Designing an antibody against a HicB-like antitoxin

A phenylalanine on a strand, just past a proline-glycine loop, is the landmark of this site on a HicB-like antitoxin domain-containing protein from Sphingomonadaceae. Nearby, a helix mixes hydrophobic side chains with glutamates. The binder is an antibody Fv, numbered sequentially along each chain. All structures and swap effects described here are inferred by computation, and none is measured.

Target: MTHYIGVVHKDADSSYGIAFPDLPGCFSAGESLAELERNAIEALELFLDGEDVEAFPASDMTDIRAGLPEDDQGAMLMAVPFVRSGGRTVRVNFTVDAATLAAIDAAAKRRKLSRSAFLVSAAHNEMSGAH

Starting design: VH: EVQLVQSGAEVKKPGASVKVSCKASGYTYQKSFIYWVRQAPGQGLEWIGEIRTKRGKTNFNEKFKSRATLTVDTSTSTAYLELSSLRSEDTAVYYCARIRKEIYWGQGTLVTVSS VL: DIQMTQSPSSLSASVGDRVTITCKASQNIFNQVAWFQQKPGKAPKGLIRSANILLSGVPSRFSGSGSGTDFTLTISSLQPEDFATYYCQQLYRLPFTFGQGTKVEIK

Predicted starting complex, target first:
């Protein structure tokens, strides 16, 4: 799991702010540090949605701290996880007649696959034009 | 490819409000930050604020915070800047921009404030 | 606010010249700089992000360098279409301020 190091600032309006040296323009804010962390996780998700994380290499905390400007010497650093949304299994439901379901299960069994594995394989074949 | 299309030019009197729109093109739903910038005639660029398209969370340049409102209509992929209590110094071209790996700008909206 | 100071404010150069524009931040902003080109009557166009990464469709004669407080945009061989005003912007701390601009005129 990739973590990006955020530099935490006190906002002029008394809110906390967080900026990410490795992600130009990715900024978040919150009324408390707990809220800031939740909002920062969302900010990473929005900023990196559809992006290759290798285009934005994460620096470690030591490098970020060594590079802090004089005005940020007392700044808190926060390691914020980037949560990949595209790698999670999602529960889905279908409606299908019983005879068709029995045929699906029989075909899956012949290939020694679960129902889910068979359906995913069949959908992949259809999307790639295998008929 | 993302395209940002803004609403047309506006002429307003001092004390009025203006609402500028910024629509993302096509089917593409924006999951990003939309920020707003203005440019007075013959002047440089000034950052106004930003909004997250997912939940409408905003951050502002303090200069505009009391008068600016940023909103998003996710069903139409359209972001809005509303600026109230207009003054003559608010005369500017207002731009929206989308910042991610690539950077896209709207074409700009001229707002003229005159008595 | 972080101030971004560009130098020079304007310049005149001939086609084929190497042009260098500098931008200085009032504090360390790591590599959190973008560069933009703006032609008269048009919206800004992105050139460089993260101080040195060229955006898609931008000619290879443009390059960026620097980190910390000192940043440079270079045009290796100036072309007639490069007549424009150039801006840097810091993207490290709100508000995301711009430099005052550098106008490039072709002799």
């Amino acid at each position: 799991m990739t973590h990006y190091i955020g530099v935490v600032h006190k906002d002029a309006d008394s809110s906390y702010g967080i900026a990410f040296p490795d992600l130009p323009g990715c900024f978040s804010a919150g009324e408390s540090l707990a809220e800031l962390e939740r909002n920062a996780i969302e900010a990473l998700e929005l900023f990196l949605d559809g992006e290759d994380v290798e285009a934005f290499p994460a620096s470690d905390m030591t490098d970020i701290r060594a590079g802090l400007p004089e005005d940020d010497q007392g700044a808190m650093l926060m390691a914020v996880p980037f949560v990949r949304s595209g790698g999670r299994t999602v529960r889905v439901n279908f409606t299908v007649d019983a005879a068709t379901l029995a045929a699906i299960d029989a075909a899956a069994k012949r290939r020694k696959l679960s129902r889910s594995a068979f359906l995913v394989s069949a959908a992949h074949n259809e999307m790639s034009g295998a008929h | 490819e993302v395209q940002l299309v803004q609403s047309g030019a506006e002429v307003k009197k001092p004390g009025a409000s203006v609402k500028v729109s910024c629509k993302a093109s096509g089917y593409t739903y924006q999951k990003s930050f939309i920020y707003w910038v203005r440019q007075a005639p013959g002047q440089g660029l000034e950052w106004i604020g930003e909004i997250r398209t997912k939940r409408g969370k905003t951050n502002f340049n303090e200069k505009f915070k009391s008068r600016a409102t940023l909103t998003v209509d996710t069903s139409t992929s359209t972001a809005y800047l509303e600026l109230s209590s207009l003054r003559s110094e608010d005369t500017a071209v207002y731009y929206c921009a989308r910042i991610r790996k690539e950077i896209y700008w709207g074409q700009g909206t001229l707002v003229t404030v005159s008595s | 606010d972080i101030q971004m100071t560009q130098s020079p404010s304007s310049l005149s150069a001939s086609v084929g010249d190497r042009v260098t524009i500098t931008c200085k931040a009032s504090q360390n902003i790591f590599n959190q700089v973008a560069w933009f080109q703006q032609k008269p009557g048009k919206a800004p166009k992105g050139l460089i992000r993260s101080a040195n990464i060229l955006l898609s469709g931008v000619p290879s004669r443009f390059s960026g360098s620097g980190s910390g407080t000192d940043f440079t945009l270079t045009i290796s061989s100036l072309q007639p279409e490069d007549f424009a005003t150039y801006y840097c912007q810091q993207l490290y701390r709100l508000p995301f301020t711009f430099g005052q601009g550098t106008k490039v005129e072709i002799k």

Candidate 1 pairs heavy-chain Lys54Ser with light-chain Phe30Ala. The lysine forms a salt bridge with target Glu45 and touches Leu46, while the phenylalanine rests against target Pro21, Gly67, Leu68 and Pro69. Predicted engagement with the target fades relative to the start. No reliable pose emerges, and since both swaps trim contacting side chains, either could be responsible.

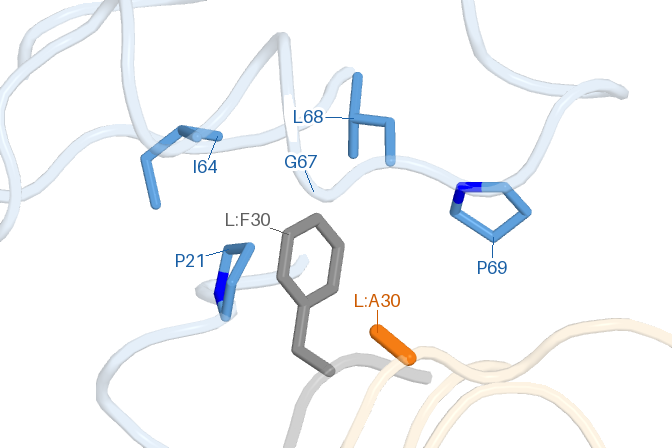
Light-chain Phe30Ala beside target Pro21, Gly67, Leu68 and Pro69, with the old side chain gray, the new one orange and the target's residues blue. The close-ups each come from a single predicted structure, whose polar contacts are dashed; the text counts only contacts that most of the models share.

Candidate 2 combines light-chain Phe30Leu and Tyr92Lys. The phenylalanine lies against target Pro21 and the Gly67 to Pro69 stretch; the tyrosine touches target His9 and Ala19 and hydrogen-bonds to Asp72. Predicted affinity turns out lower than at the start. The pose is uncertain, and the loss of either ring might explain the decline.

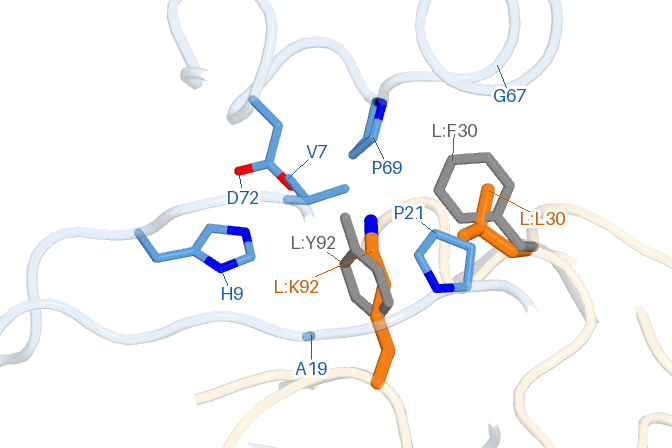
Light-chain Phe30Leu and Tyr92Lys, laid onto the earlier pose, near target His9, Ala19, Pro21 and Asp72.

Candidate 3 makes light-chain Phe30Leu alone, replacing the ring beside target Pro21. With this swap, binding would be expected to suffer. The new contacts cannot be placed reliably, but the isolated change suggests that a branched hydrophobic chain cannot stand in for a flat ring, a shape that stacks well on proline.

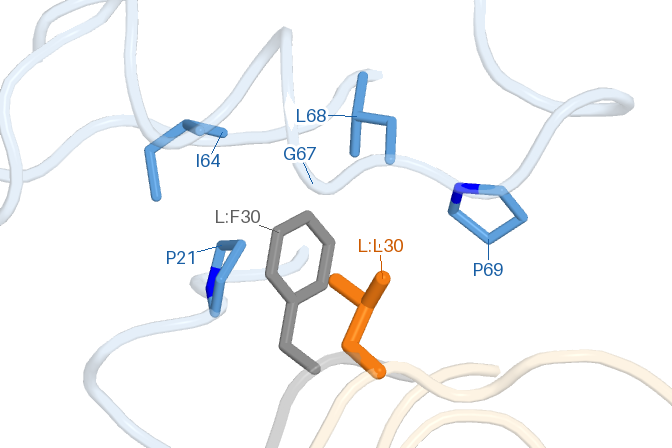
Light-chain Phe30Leu among target Pro21, Ile64, Gly67, Leu68 and Pro69.

Candidate 4, light-chain Leu94Val, shortens a CDR-L3 residue that touches target Phe27, the landmark phenylalanine. The binder is predicted to hold the target about as firmly as before. No dependable pose is available to explain this, and the starting design stays.

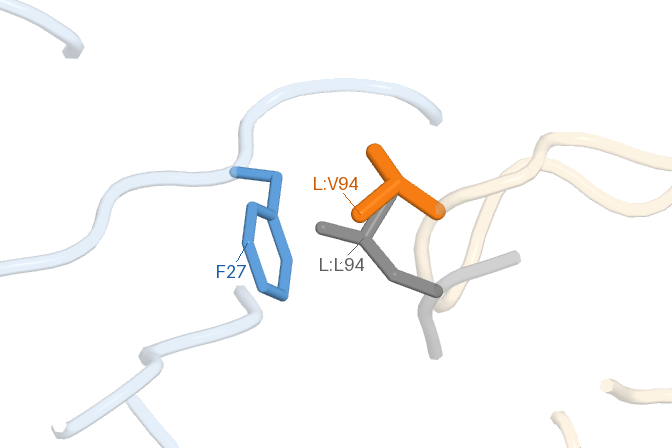
Light-chain Leu94Val beside target Phe27.

Candidate 5, light-chain Leu94Ile, moves the branch point of the same side chain against target Phe27. The modelled hold is neither appreciably tighter nor looser, so the swap is set aside. Isoleucine keeps the contact, while light-chain Tyr92 and Arg93 lose their polar links to target Asp72. The exact aliphatic shape seems to matter little.

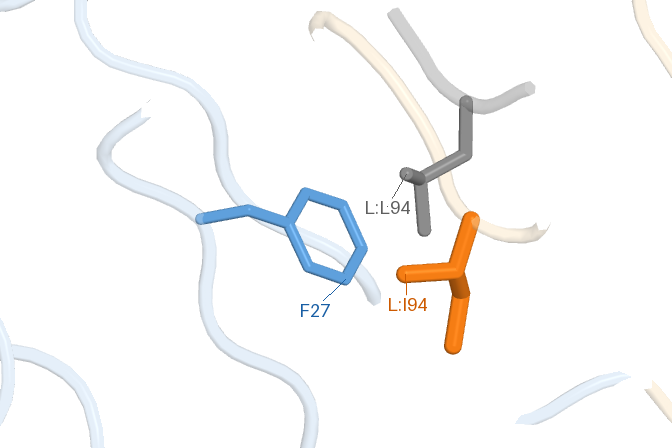
Light-chain Leu94Ile beside target Phe27.

Candidate 6, light-chain Leu94Pro, replaces the leucine on target Phe27 with a cyclic residue. Predicted engagement intensifies greatly, and this becomes the best design so far. Proline still touches Phe27. Heavy-chain Arg100 takes over from Lys101 in packing against target Glu51, and hydrogen bonds to target Phe20 and Asp72 disappear. These contacts hardly explain so large a gain; proline restricts the backbone and may hold CDR-L3 in a suitable shape.

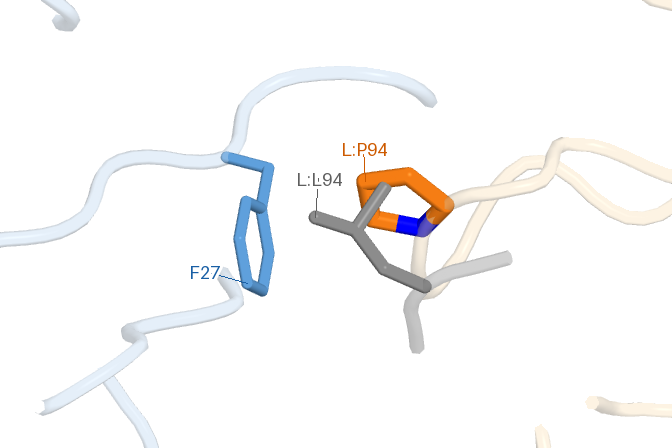
Light-chain Leu94Pro beside target Phe27.

Candidate 7 is light-chain Leu91Tyr. This CDR-L3 leucine touches target Pro24 and shares a backbone-to-backbone hydrogen bond with Gly25. Computed affinity turns out far lower than for the best design so far. No trustworthy pose results, but with the two backbones so close, an aromatic ring may be hard to accommodate.

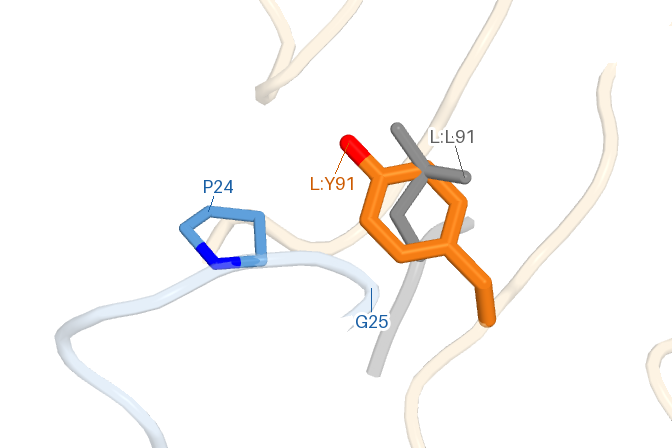
Light-chain Leu91Tyr at target Pro24 and Gly25.

Candidate 8 joins heavy-chain Tyr35Phe with light-chain Phe30Leu. The tyrosine has no steady target contact, while the phenylalanine touches target Pro21, Gly67 and Leu68. If both swaps were made, predicted binding would be compromised. Heavy-chain Phe35 only grazes target Gly25, and light-chain Leu30 touches target Pro21 and Pro69 but leaves Gly67 and Leu68. Given candidate 3, the leucine is a likely cause, though the heavy-chain swap's share is unknown.

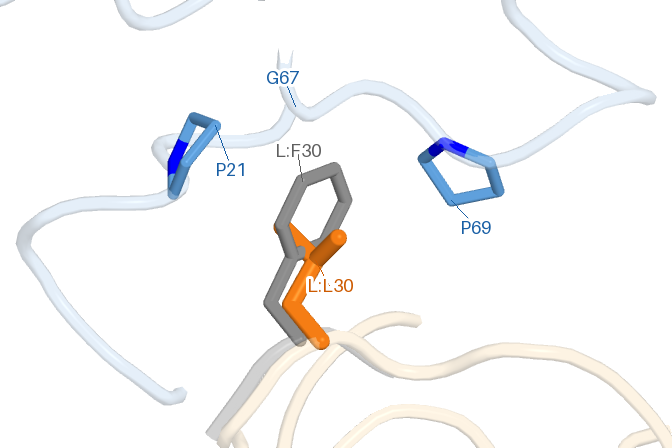
Light-chain Phe30Leu near target Pro21, Gly67 and Pro69, with the old binder laid onto the new pose.

Candidate 9 combines light-chain Gln32Phe and Phe96Arg. The glutamine touches target Pro21 and Pro24 and hydrogen-bonds to the Pro21 backbone; the phenylalanine covers target Gly25. Predicted engagement fades sharply, and the pose is unresolved. A bulky ring may crowd the target loop, or arginine may bury an unpaired charge, but the two effects cannot be separated.

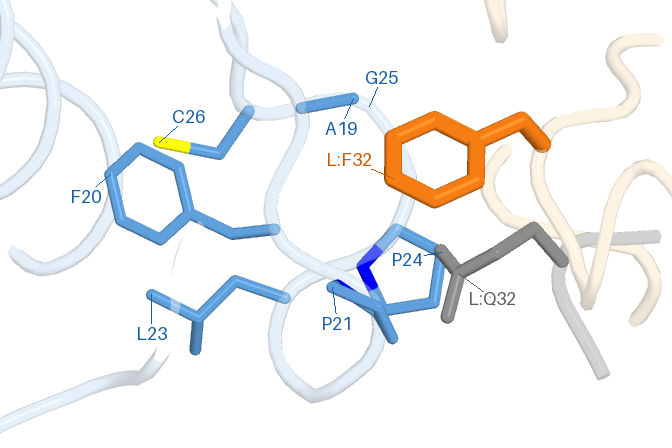
Light-chain Gln32Phe near target Phe20, Pro21, Pro24 and Gly25.

Candidate 10, light-chain Phe30Tyr, adds a hydroxyl to the CDR-L1 ring lying on target Pro21, Gly67 and Leu68. The computed hold is about the same, so phenylalanine stays. Tyrosine keeps the Pro21 and Gly67 contacts and hydrogen-bonds to the backbone of target Ile64. The ring appears to be what counts, with no clear net benefit from the added bond.

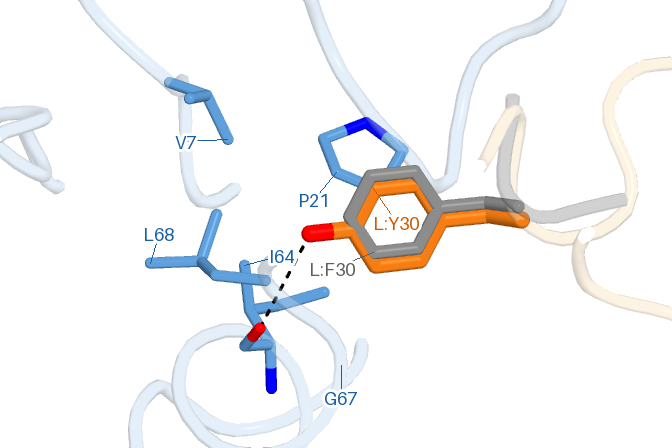
Light-chain Phe30Tyr among target Pro21, Ile64, Gly67 and Leu68.

Candidate 11 is heavy-chain Arg52Lys in CDR-H2. The arginine hydrogen-bonds to target Ser28 and the Phe27 backbone, and touches Leu46. Predicted engagement intensifies, and the swap is carried forward. Lysine gives up Ser28, keeps the other contacts and adds target Ala43. Packing also increases elsewhere, at target Gly25 and Glu51. A slimmer side chain with the same charge may fit better between strand and helix.

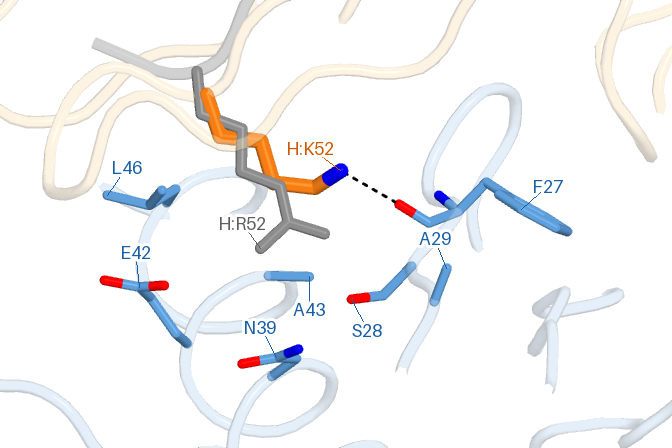
Heavy-chain Arg52Lys near target Phe27, Ser28, Ala43 and Leu46.

Candidate 12 pairs heavy-chain Phe33Trp in CDR-H1 with heavy-chain Lys101Ala in CDR-H3. The phenylalanine sits against target Cys26, Ala43, Leu46 and Phe47, and the lysine against target Glu51, Ala55 and Phe56. Predicted affinity turns out higher, and both swaps are kept. Tryptophan meets the same partners, alanine retains only Phe56, and heavy-chain Arg98 gains a salt bridge with target Glu51. The larger ring may fill the hydrophobic patch better, or removing lysine may free Glu51 for arginine; neither swap can be credited alone.

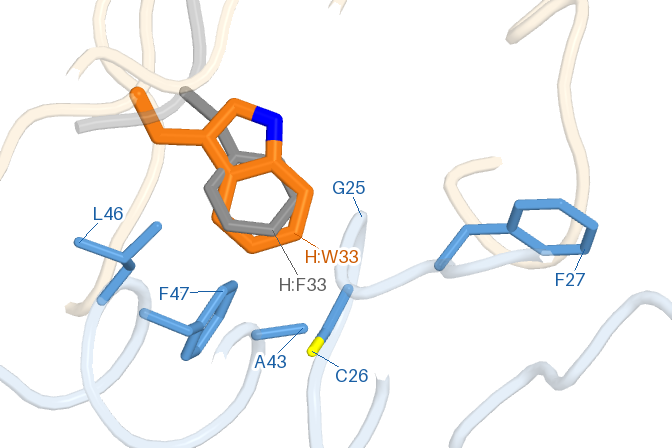
Heavy-chain Phe33Trp among target Cys26, Ala43, Leu46 and Phe47.

Candidate 13, light-chain Gln32Ser, shortens the CDR-L1 residue that touches target Pro21 and Pro24 and hydrogen-bonds to the Pro21 backbone. Binding would be expected to improve, and this becomes the best design so far. Serine retains only the Pro24 contact, so new contacts do not explain the gain. A small side chain may ease crowding against the loop.

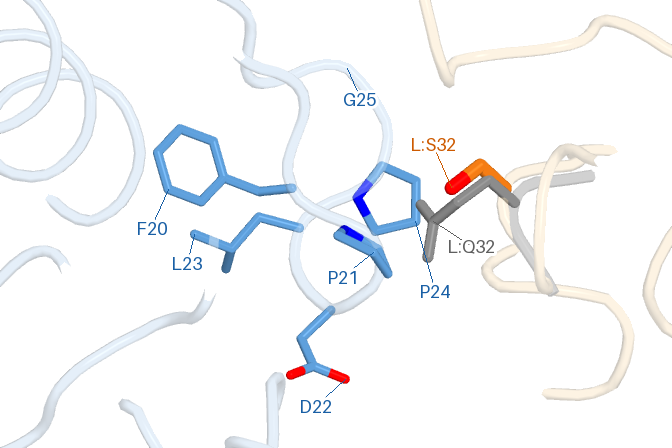
Light-chain Gln32Ser along the target loop from Phe20 to Gly25.

Candidate 14, light-chain Tyr92Asn, removes a ring that now rests on target Ala19 and Pro21. The binder is predicted to hold the target less firmly, so tyrosine stays. Asparagine only brushes target Ala19 and Phe27. Elsewhere, light-chain Arg93 reaches target His9, and heavy-chain Lys31 loses a hydrogen bond to target Ser85. A short polar chain probably leaves the nonpolar surface poorly covered.

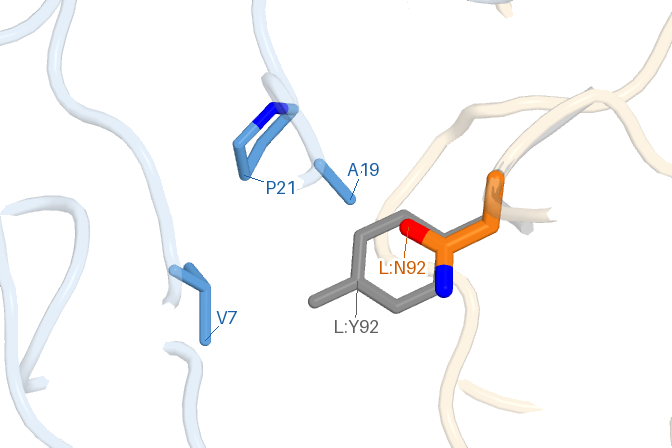
Light-chain Tyr92Asn near target Val7, Ala19 and Pro21.

Candidate 15, light-chain Leu91Trp, enlarges the residue lying against target Pro24 and Gly25 and bonded to the Gly25 backbone. The predicted effect is a looser hold. Tryptophan preserves the backbone bond and the Pro24 contact but loses the packing against Gly25. Aromatic rings seem ill suited here, although size alone cannot explain why tyrosine costs more, on an earlier design.

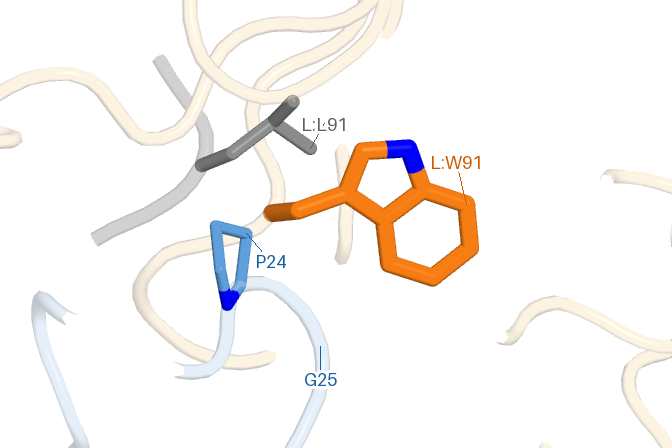
Light-chain Leu91Trp at target Pro24 and Gly25.

The best design overall is candidate 13, carrying heavy-chain Phe33Trp, Arg52Lys and Lys101Ala with light-chain Gln32Ser and Leu94Pro. Its interface is modelled with confidence, and its predicted binding is far better than at the start.

Final design: VH: EVQLVQSGAEVKKPGASVKVSCKASGYTYQKSWIYWVRQAPGQGLEWIGEIKTKRGKTNFNEKFKSRATLTVDTSTSTAYLELSSLRSEDTAVYYCARIRAEIYWGQGTLVTVSS VL: DIQMTQSPSSLSASVGDRVTITCKASQNIFNSVAWFQQKPGKAPKGLIRSANILLSGVPSRFSGSGSGTDFTLTISSLQPEDFATYYCQQLYRPPFTFGQGTKVEIK

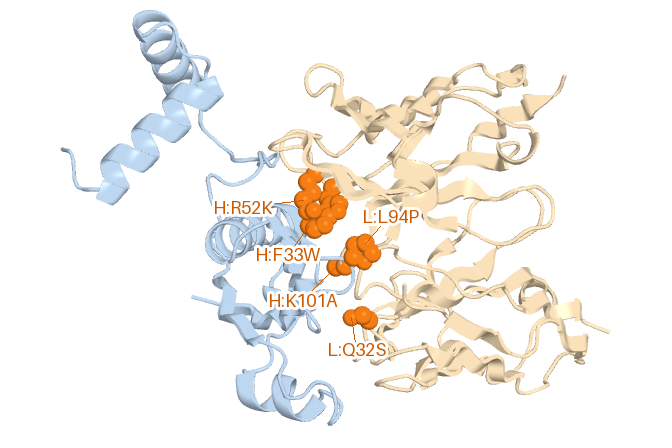
The whole final complex, with the target pale blue, the binder pale orange and the side chains that differ from the start as orange spheres.

What, then, does this target want? At target Phe27, the predictions strongly favor light-chain Pro94 over leucine, valine or isoleucine. Around target Pro21, they favor aromatic rings: phenylalanine or tyrosine at light-chain position 30, and tyrosine at 92. At target Pro24 and Gly25, they favor modest bulk, with light-chain Ser32 and Leu91.

Toward the target's helix, the predictions favor heavy-chain Lys52 over arginine, and heavy-chain Trp33 on the hydrophobic patch together with Ala101 at target Phe56. Heavy-chain Lys31, Lys54 and Arg55 supply positive partners for target Glu42 and Glu45, though their individual value is untested.

The predictions argue against trimming the rings at light-chain positions 30 and 92, placing an aromatic ring at light-chain 91, or combining light-chain Phe32 with Arg96. Overall, they appear to favor a good fit of shape over additional hydrogen bonds.